# Designing a nanobody against VPS25

The target is the ESCRT-II complex subunit VPS25 from Plasmodiophoridae.

Target sequence: MAVDGDAGANVRRMWALPPFFTLQPVLATRQKQLAMWVDLVVDHVRAHKQNVLYVHEPQGSTTANIFHNPAINRKLSPEGVRAVFDEVVSRGYGIWRDASQTAIVMSDRTVQELSQLIYQWAKDTQHMNEICTIFELHSGDSTMGQPFHGANDQVLAAAVRLLADKGQASIIPAETSDETGVKFLDQ

Starting nanobody, numbered sequentially along its chain: QVQLVESGGGLVQAGGSLRLSCAASGSISGISLMGWYRQAPGKQRELVAVILNSTFTLYADSVEGRSTISSDNAKNTVYLQLSSLKPEDTAVYYCNAEKLTEYDTEPDYDYWGQGTQVTVSS

A model of the two together, with the target as the first chain:
């Protein structure tokens, strides 16, 4: 199963080498290894439109597992996968789904990039001082075609929280994430 | 084209050390990945170590902790230091260099040296 996406030739070549699937013991080397893994994961998410990644692949999954290369019979250990996910989160592409740290939710764009795109959309389409729901951001007719359309609801919630922290939005809590309101503020 | 010349092989006692060298010459612009492979009699060629962009290194499990790959860009030379040598390290060691392209439609280019024999006596 080949690596899909726009990852550079260097990074794609590393995925074919057996030792790339062993978490490197030297910290400086490990940091470079993890950076390459994040590039692969982001491209994988973009190519397969996959919003959730697991430390342990769920039973019966039919989606490609980027952490397993069957051609060379190599698989990242759970420790290795968690290290990659920590780096994904650190670089802003995702968040741990919950405290169990068994899965992350992520996007091929950083949470900060998504927040900027959402705010610009609200300005461009005259949604300032209006309330939208998280559901409308990922699935609404008015957001069709936007880069954040189809994004995971936890990722969108994080993006709008960044707007709120900057005074660019006000969050209206609800019982479900999808029903959470976002009021965009002109400033 | 690219020429790769290995040196530094030989006979060594178990527990000893060797330093292999691979000098690259010719049109070496664009080579980003260099490495060492080895082939013992009757076995498939196997990865020993690689170095990417003179900075990132990976080692096969069989030599992890007993080998160091490094480069001297001024001399266009890559080195493999092997220590704590075992009889099972006996093989012909080949230098490899690859030009990795950013475009999927172009073939990858790889170059091989002639090999240098390493023999580890018990």
């Amino acid at each position: 199963m080949a690596v899909d996406g726009d990852a550079g030739a260097n990074v794609r070549r590393m995925w074919a080498l057996p030792p790339f699937f062993t978490l490197q013991p030297v910290l400086a080397t490990r940091q470079k290894q993890l950076a390459m893994w994040v590039d692969l994961v982001v491209d994988h998410v973009r190519a397969h439109k996959q919003n959730v990644l697991y430390v342990h692949e769920p039973q019966g999954s039919t989606t490609a597992n980027i952490f397993h290369n069957p051609a060379i019979n190599r698989k990242l250990s759970p420790e290795g996968v968690r290290a990659v996910f920590d780096e994904v989160v650190s670089r802003g592409y995702g968040i741990w789904r919950d405290a169990s740290q068994t899965a992350i939710v992520m996007s091929d764009r950083t949470v900060q990039e998504l927040s900027q795109l959402i705010y610009q959309w609200a300005k461009d389409t005259q949604h300032m001082n209006e309330i939208c729901t998280i559901f409308e951001l990922h699935s609404g007719d008015s957001t069709m075609g936007q880069p954040f359309h189809g994004a995971n609801d936890q990722v969108l919630a994080a993006a709008v929280r960044l707007l709120a922290d900057k005074g660019q939005a006000s969050i209206i809590p609800a019982e479900t994430s999808d029903e959470t309101g976002v009021k965009f503020l002109d400033q | 084209q690219v020429q790769l010349v290995e040196s530094g092989g030989g006979l060594v006692q178990a527990g000893g050390s060797l330093r292999l060298s691979c000098a690259a010459s010719g049109s070496i612009s664009g080579i980003s990945l260099m490495g060492w492979y080895r082939q013992a009699p009757g076995k498939q060629r196997e990865l020993v170590a690689v170095i990417l962009n003179s900075t990132f290194t990976l080692y096969a499990d069989s030599v992890e902790g007993r080998s160091t790959i490094s480069s001297d860009n001024a001399k266009n030379t890559v080195y493999l230091q092997l220590s704590s040598l075992k009889p099972e390290d006996t093989a012909v060691y080949y230098c490899n260099a690859e030009k990795l392209t950013e475009y999927d439609t172009e073939p990858d280019y790889d170059y091989w040296g002639q090999g240098t024999q390493v023999t580890v006596s018990s």

All structures and effects here come from a structure prediction model, and real binding may differ.

## CDR loops and the target's helices

What does Y103D+T105P do in round 1? It is predicted to boost binding and becomes the parent sequence. Neither CDR3 position holds a steady contact before or after, and the binder's Asp104 loses its salt bridge to target Arg12, so the contacts do not explain the gain.

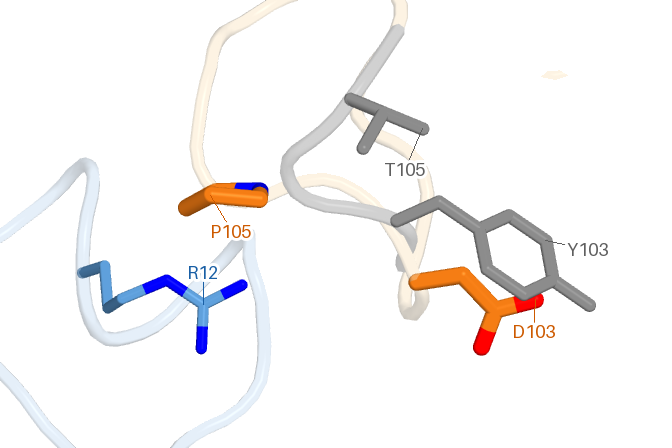
Y103D+T105P near target Arg12, with the old binder laid onto the new pose, old side chains gray, new ones orange and target residues blue. Here and below, any dashes link polar atoms that lie close in one sampled model; the text follows the consensus of the predictions, so the two can differ.

How does L52M+Y59R fare in round 2? The pair is predicted to diminish binding and is dropped. In CDR2, Met52 keeps leucine's contacts with target Asn10 and Met36 but loses Met14, perhaps because an unbranched chain fills the space less well. Arg59, like the tyrosine, only grazes target Pro19.

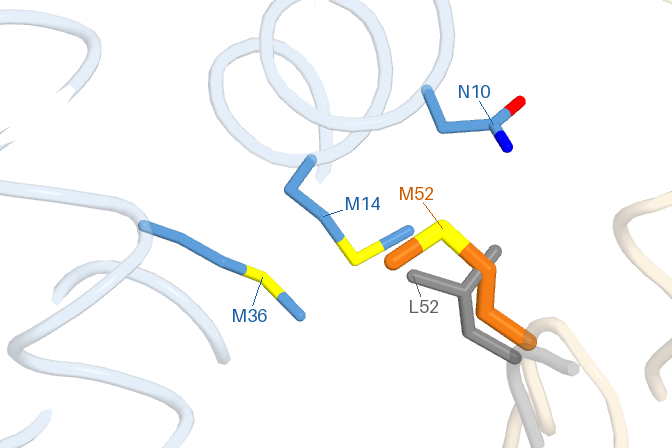
L52M with target Asn10, Met14 and Met36.

What follows from S32P+F56Y+Y59A in round 3? Predicted binding diminishes sharply, and no reliable pose emerges. Proline removes the CDR1 hydroxyl that bonded to target Asn10, while tyrosine adds one to a ring lying against target Met14, Thr29, Lys32, Gln33 and Met36. Either could be costly.

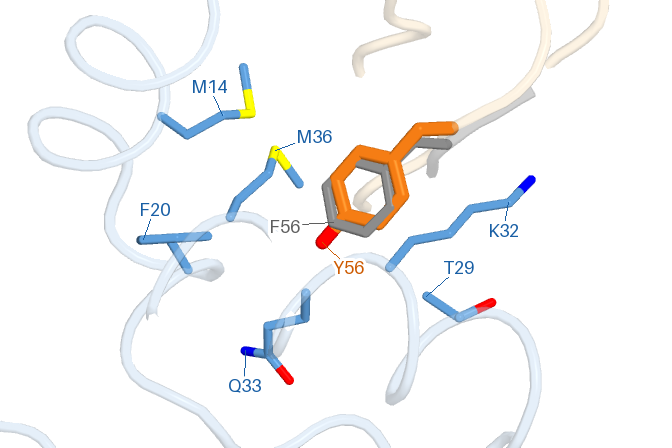
F56Y with target Met14, Phe20, Thr29, Lys32, Gln33 and Met36.

Where does S32N+L100I lead in round 4? A boost in binding is predicted, and both changes are kept. Asn32 preserves the hydrogen bond to target Asn10, while CDR3's Ile100 holds target Ala9 and Arg13 but leaves Asn10. These contacts offer no clear reason for the improvement.

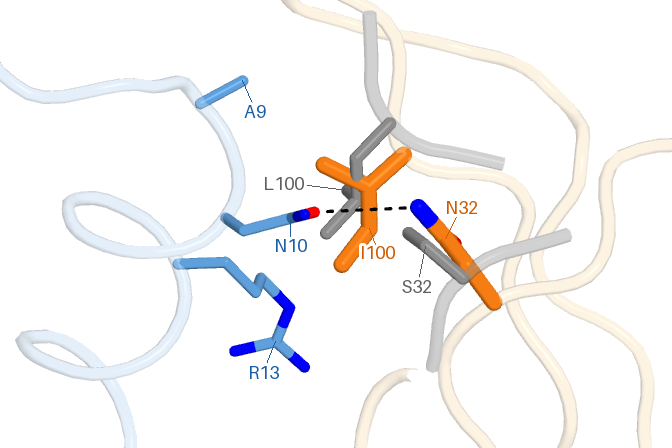
S32N+L100I with target Ala9, Asn10 and Arg13.

What about E98I+I100T in round 5? This is predicted to diminish binding greatly. Ile98 touches target Arg13 but cannot form glutamate's salt bridge, and the smaller Thr100 retains only target Ala9. The pose shifts and the binder's Asp110 pairs with that arginine instead, apparently without making up the loss.

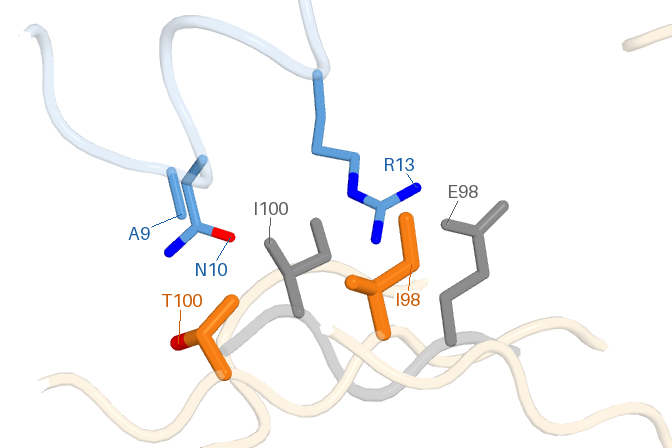
E98I+I100T with target Ala9, Asn10 and Arg13.

## CDR2 and the surface around target Gln24

What happens with T57P+L58F+Y109E in round 6? The trio is predicted to boost binding greatly and becomes the parent sequence. In a shifted pose, Phe58 keeps target Pro19 and Gln24, leaves Phe20 and adds Met14, Thr29 and Gln33. Where threonine made only slight contact, Pro57's backbone hydrogen-bonds to target Thr29, and Tyr59's backbone now bonds to target Gln24. Position 109 still has no steady partner. A broad ring beside a rigid proline plausibly seats CDR2 better, though their contributions cannot be separated.

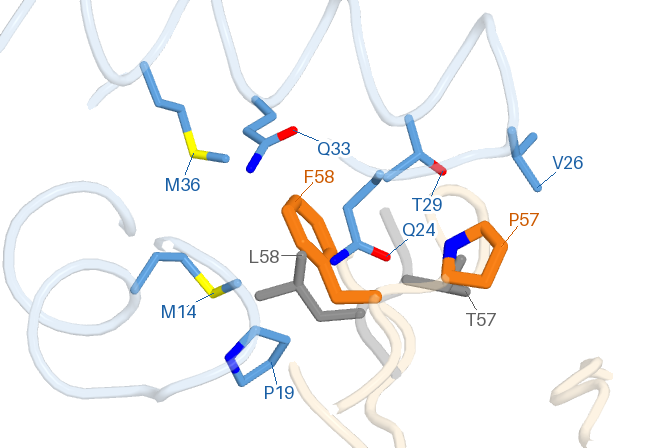
T57P+L58F with target Met14, Pro19, Gln24, Thr29 and Gln33.

How does P57H+F58I compare in round 7? Binding is predicted to diminish steeply. His57 lacks the bond to target Thr29, and Ile58 contacts target Pro19, Phe20 and Gln24, as the earlier leucine did. The pose moves, and Tyr59 loses its hold on target Gln24 and Pro25.

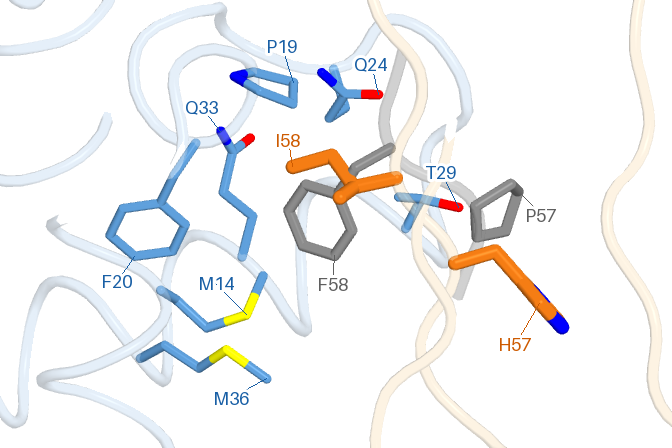
P57H+F58I with target Met14, Pro19, Phe20, Gln24, Thr29 and Gln33.

And P57L+F58L+T101S in round 8? Here too the model predicts greatly diminished binding. Leu57 loses the bond to target Thr29, and Leu58 trades target Met14, Thr29 and Gln33 for Leu17 and Phe20. Position 101 skims target Ala9 either way. Hydrophobicity alone seems a poor substitute for the shapes of proline and phenylalanine.

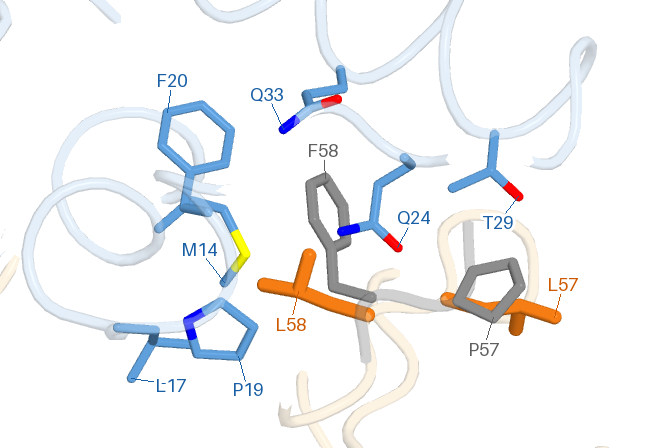
P57L+F58L with target Met14, Leu17, Pro19, Phe20, Gln24, Thr29 and Gln33.

What does N32L+Y59D bring in round 9? It is predicted to diminish binding. Leu32 rests against target Asn10, which the asparagine now only brushes. Asp59 keeps the backbone bond to target Gln24 but loses the contact with Pro25. Aromatic rings stack well on proline, so the missing tyrosine may matter.

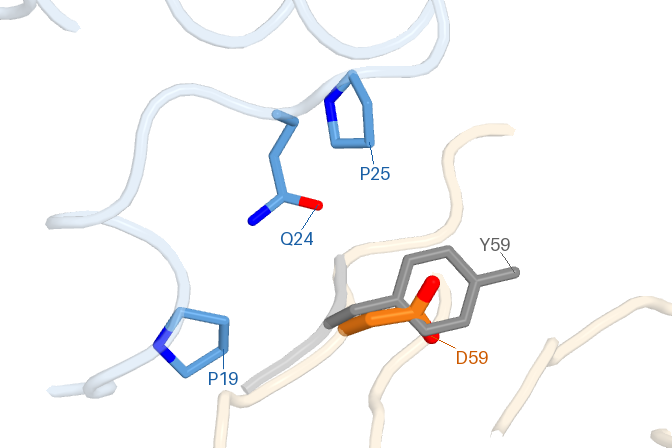
Y59D with target Pro19, Gln24 and Pro25.

## Side chains facing target Arg13, Lys32 and Met36

How does F56Y+E98S+D104N perform in round 10? Predicted binding diminishes heavily, with no dependable pose. Ser98 lacks the charge that paired with target Arg13, and Tyr56 adds a polar group to the ring that lay on target Ala28, Thr29 and Lys32. Asp104 had little contact with target Arg12, making the other changes likelier causes.

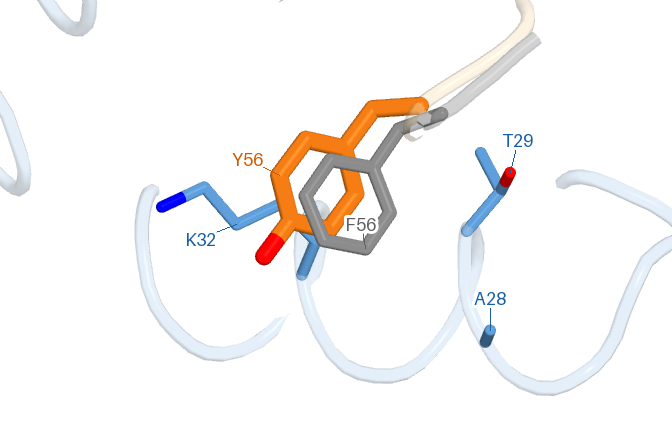
F56Y laid onto the parent's pose, with target Ala28, Thr29 and Lys32.

What comes of L33A+E98M+I100F in round 11? The model expects severely diminished binding and cannot place the nanobody with confidence. Met98 forfeits the salt bridge to target Arg13, and Phe100 may crowd the spot where isoleucine met target Asn10 and Arg13. Ala33 shortens a CDR1 side chain that made only light contact.

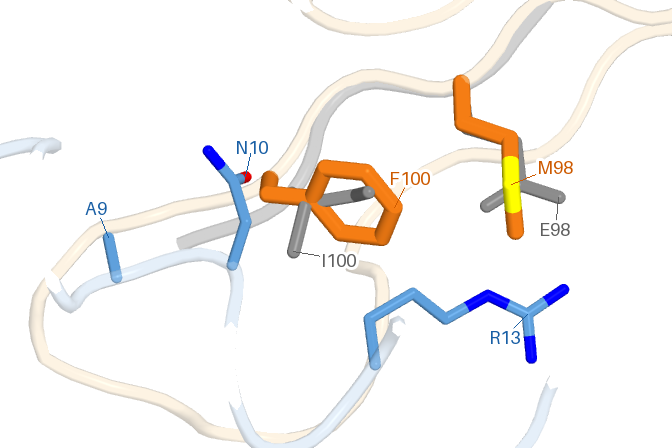
E98M+I100F laid onto the parent's pose, with target Ala9, Asn10 and Arg13.

What is the effect of F56Q+D103E in round 12? The pair is predicted to diminish binding greatly. Glu103 keeps the backbone bond to target Arg12 that aspartate makes in the parent sequence. Gln56 stays on target Lys32 but swaps Ala28 and Thr29 for Met36, and the binder's Pro57 and Phe58 both lose target Thr29. This suggests that the ring at 56 helps position its neighbors.

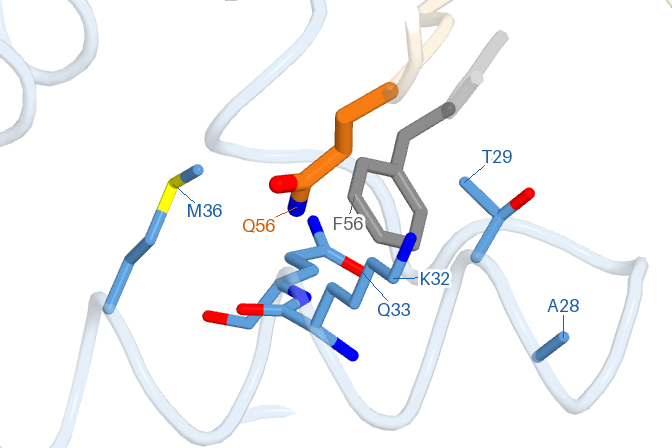
F56Q with target Ala28, Thr29, Lys32, Gln33 and Met36.

How about L52F+F56I in round 13? Again, binding is predicted to diminish sharply. Phe52 loses target Met14, while Ile56 contacts target Lys32 and Met36, just as glutamine did. Pro57 and Phe58 again let go of target Thr29, hinting that position 56 needs the ring's shape as well as a nonpolar surface.

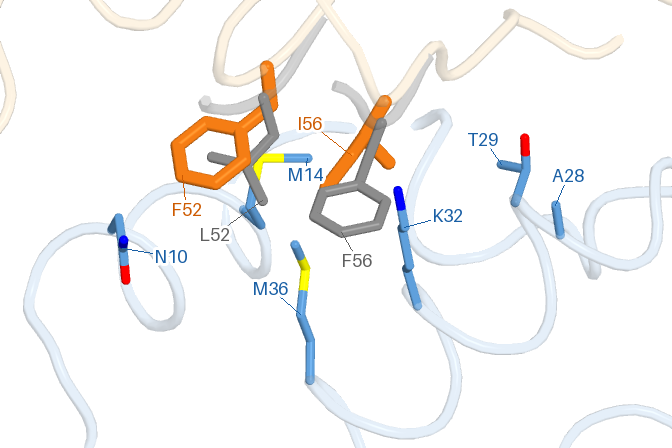
L52F+F56I with target Asn10, Met14, Ala28, Thr29, Lys32 and Met36.

## Around target Asn10 and Thr29

What does N53Q+P57D+E102Y produce in round 14? Greatly diminished binding is predicted, and the pose is uncertain. Asn53 only skirted target Asp6 and Asn10, but Pro57 bonded to target Thr29, and Glu102 touched target Ala9 while its backbone bonded to Arg12. Losing proline's rigidity or an acid near arginine could each contribute.

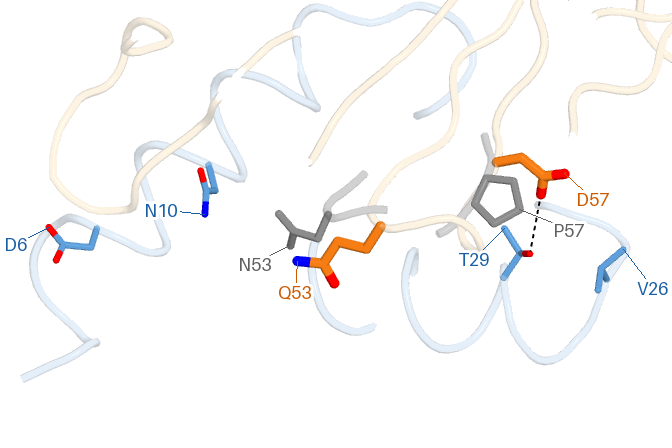
N53Q+P57D with target Asp6, Asn10, Val26 and Thr29.

How does L52R+P57Q+Y59N turn out in round 15? It is predicted to diminish binding drastically, leaving no trustworthy pose. Arg52 brings a charge to where leucine lay against target Met14 and Met36, probably a poor match. The proline at target Thr29 and the ring on target Pro25 disappear too, so the cause is unresolved.

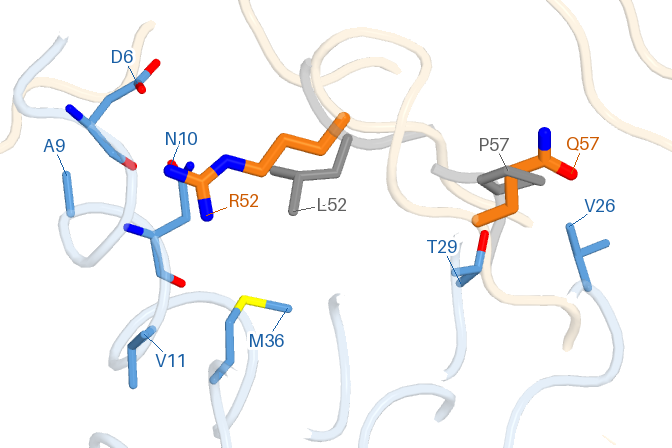
L52R+P57Q laid onto the parent's pose, with target residues including Asn10, Thr29 and Met36.

What happens with L52Y+F58L+P105D in round 16? The prediction is for much diminished binding. Tyr52 keeps leucine's partners and adds a hydrogen bond to target Asn10. However, Leu58 loses target Met14, Thr29 and Gln33, Asp105 lacks proline's contact with target Arg12, and the shifted pose breaks Pro57's bond to target Thr29. The new bond seems not to offset these losses.

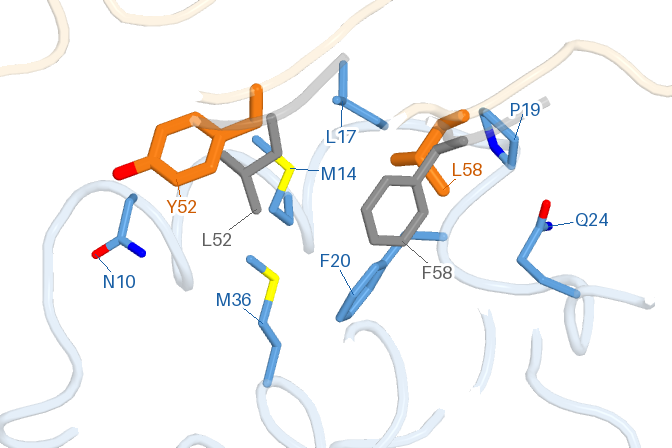
L52Y+F58L with target Asn10, Met14, Pro19, Phe20, Gln24 and Met36.

Where does N32S+D103E land in round 17? Predicted binding is about unchanged, and the parent sequence stays. Ser32 regains a hydrogen bond to target Asn10, while Glu103 loses the backbone bond to target Arg12. The effects may be small or may cancel, and they point to F56Q as the likelier problem in round 12.

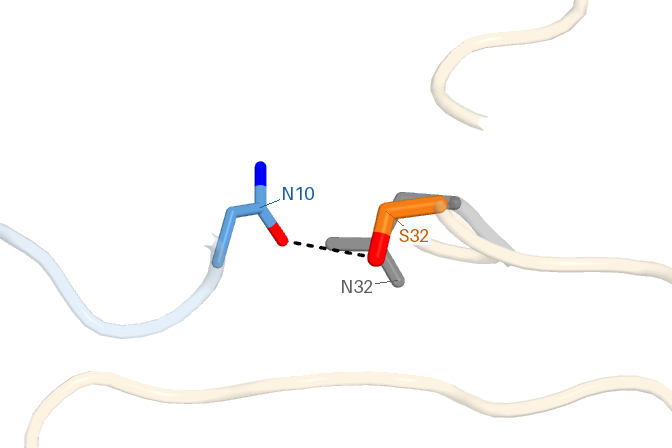
N32S with target Asn10.

## What the predictions favor

The best design comes from round 6 and carries S32N+T57P+L58F+L100I+Y103D+T105P+Y109E. Its modelled interface is confident, and it is predicted to bind far better than the start.

Final sequence: QVQLVESGGGLVQAGGSLRLSCAASGSISGINLMGWYRQAPGKQRELVAVILNSTFPFYADSVEGRSTISSDNAKNTVYLQLSSLKPEDTAVYYCNAEKITEDDPEPDEDYWGQGTQVTVSS

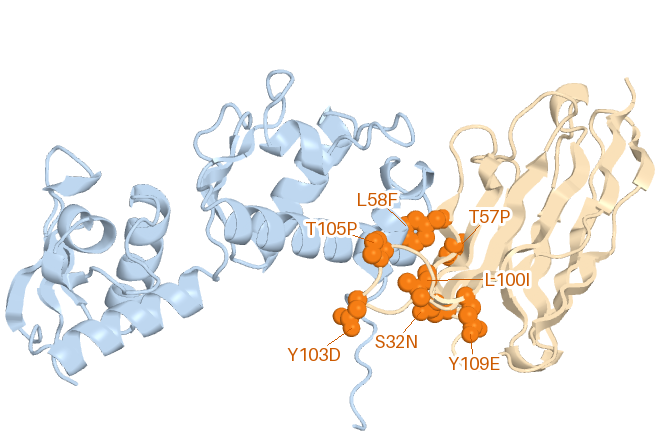
The final complex, with the target pale blue, the binder pale orange and side chains that differ from the start as orange spheres.

In CDR2, the predictions favor Phe56 against target Ala28, Thr29 and Lys32, rigid Pro57 at target Thr29, Phe58 reaching from target Met14 to Gln33, and Tyr59's ring on target Pro25. Nonpolar Leu52 suits the target's Met14 and Met36.

In CDR3, they favor acidic Glu98 paired with target Arg13, a medium-sized aliphatic residue at 100, and the stretch from Glu102 to Pro105 lying along target Arg12. CDR1 position 32 appears to accept serine or asparagine.

Since every round combines changes, each preference is an inference. The predictions argue against removing the charge at 98, replacing Pro57 or the rings at 56, 58 and 59, and putting a charged or bulkier residue at 52.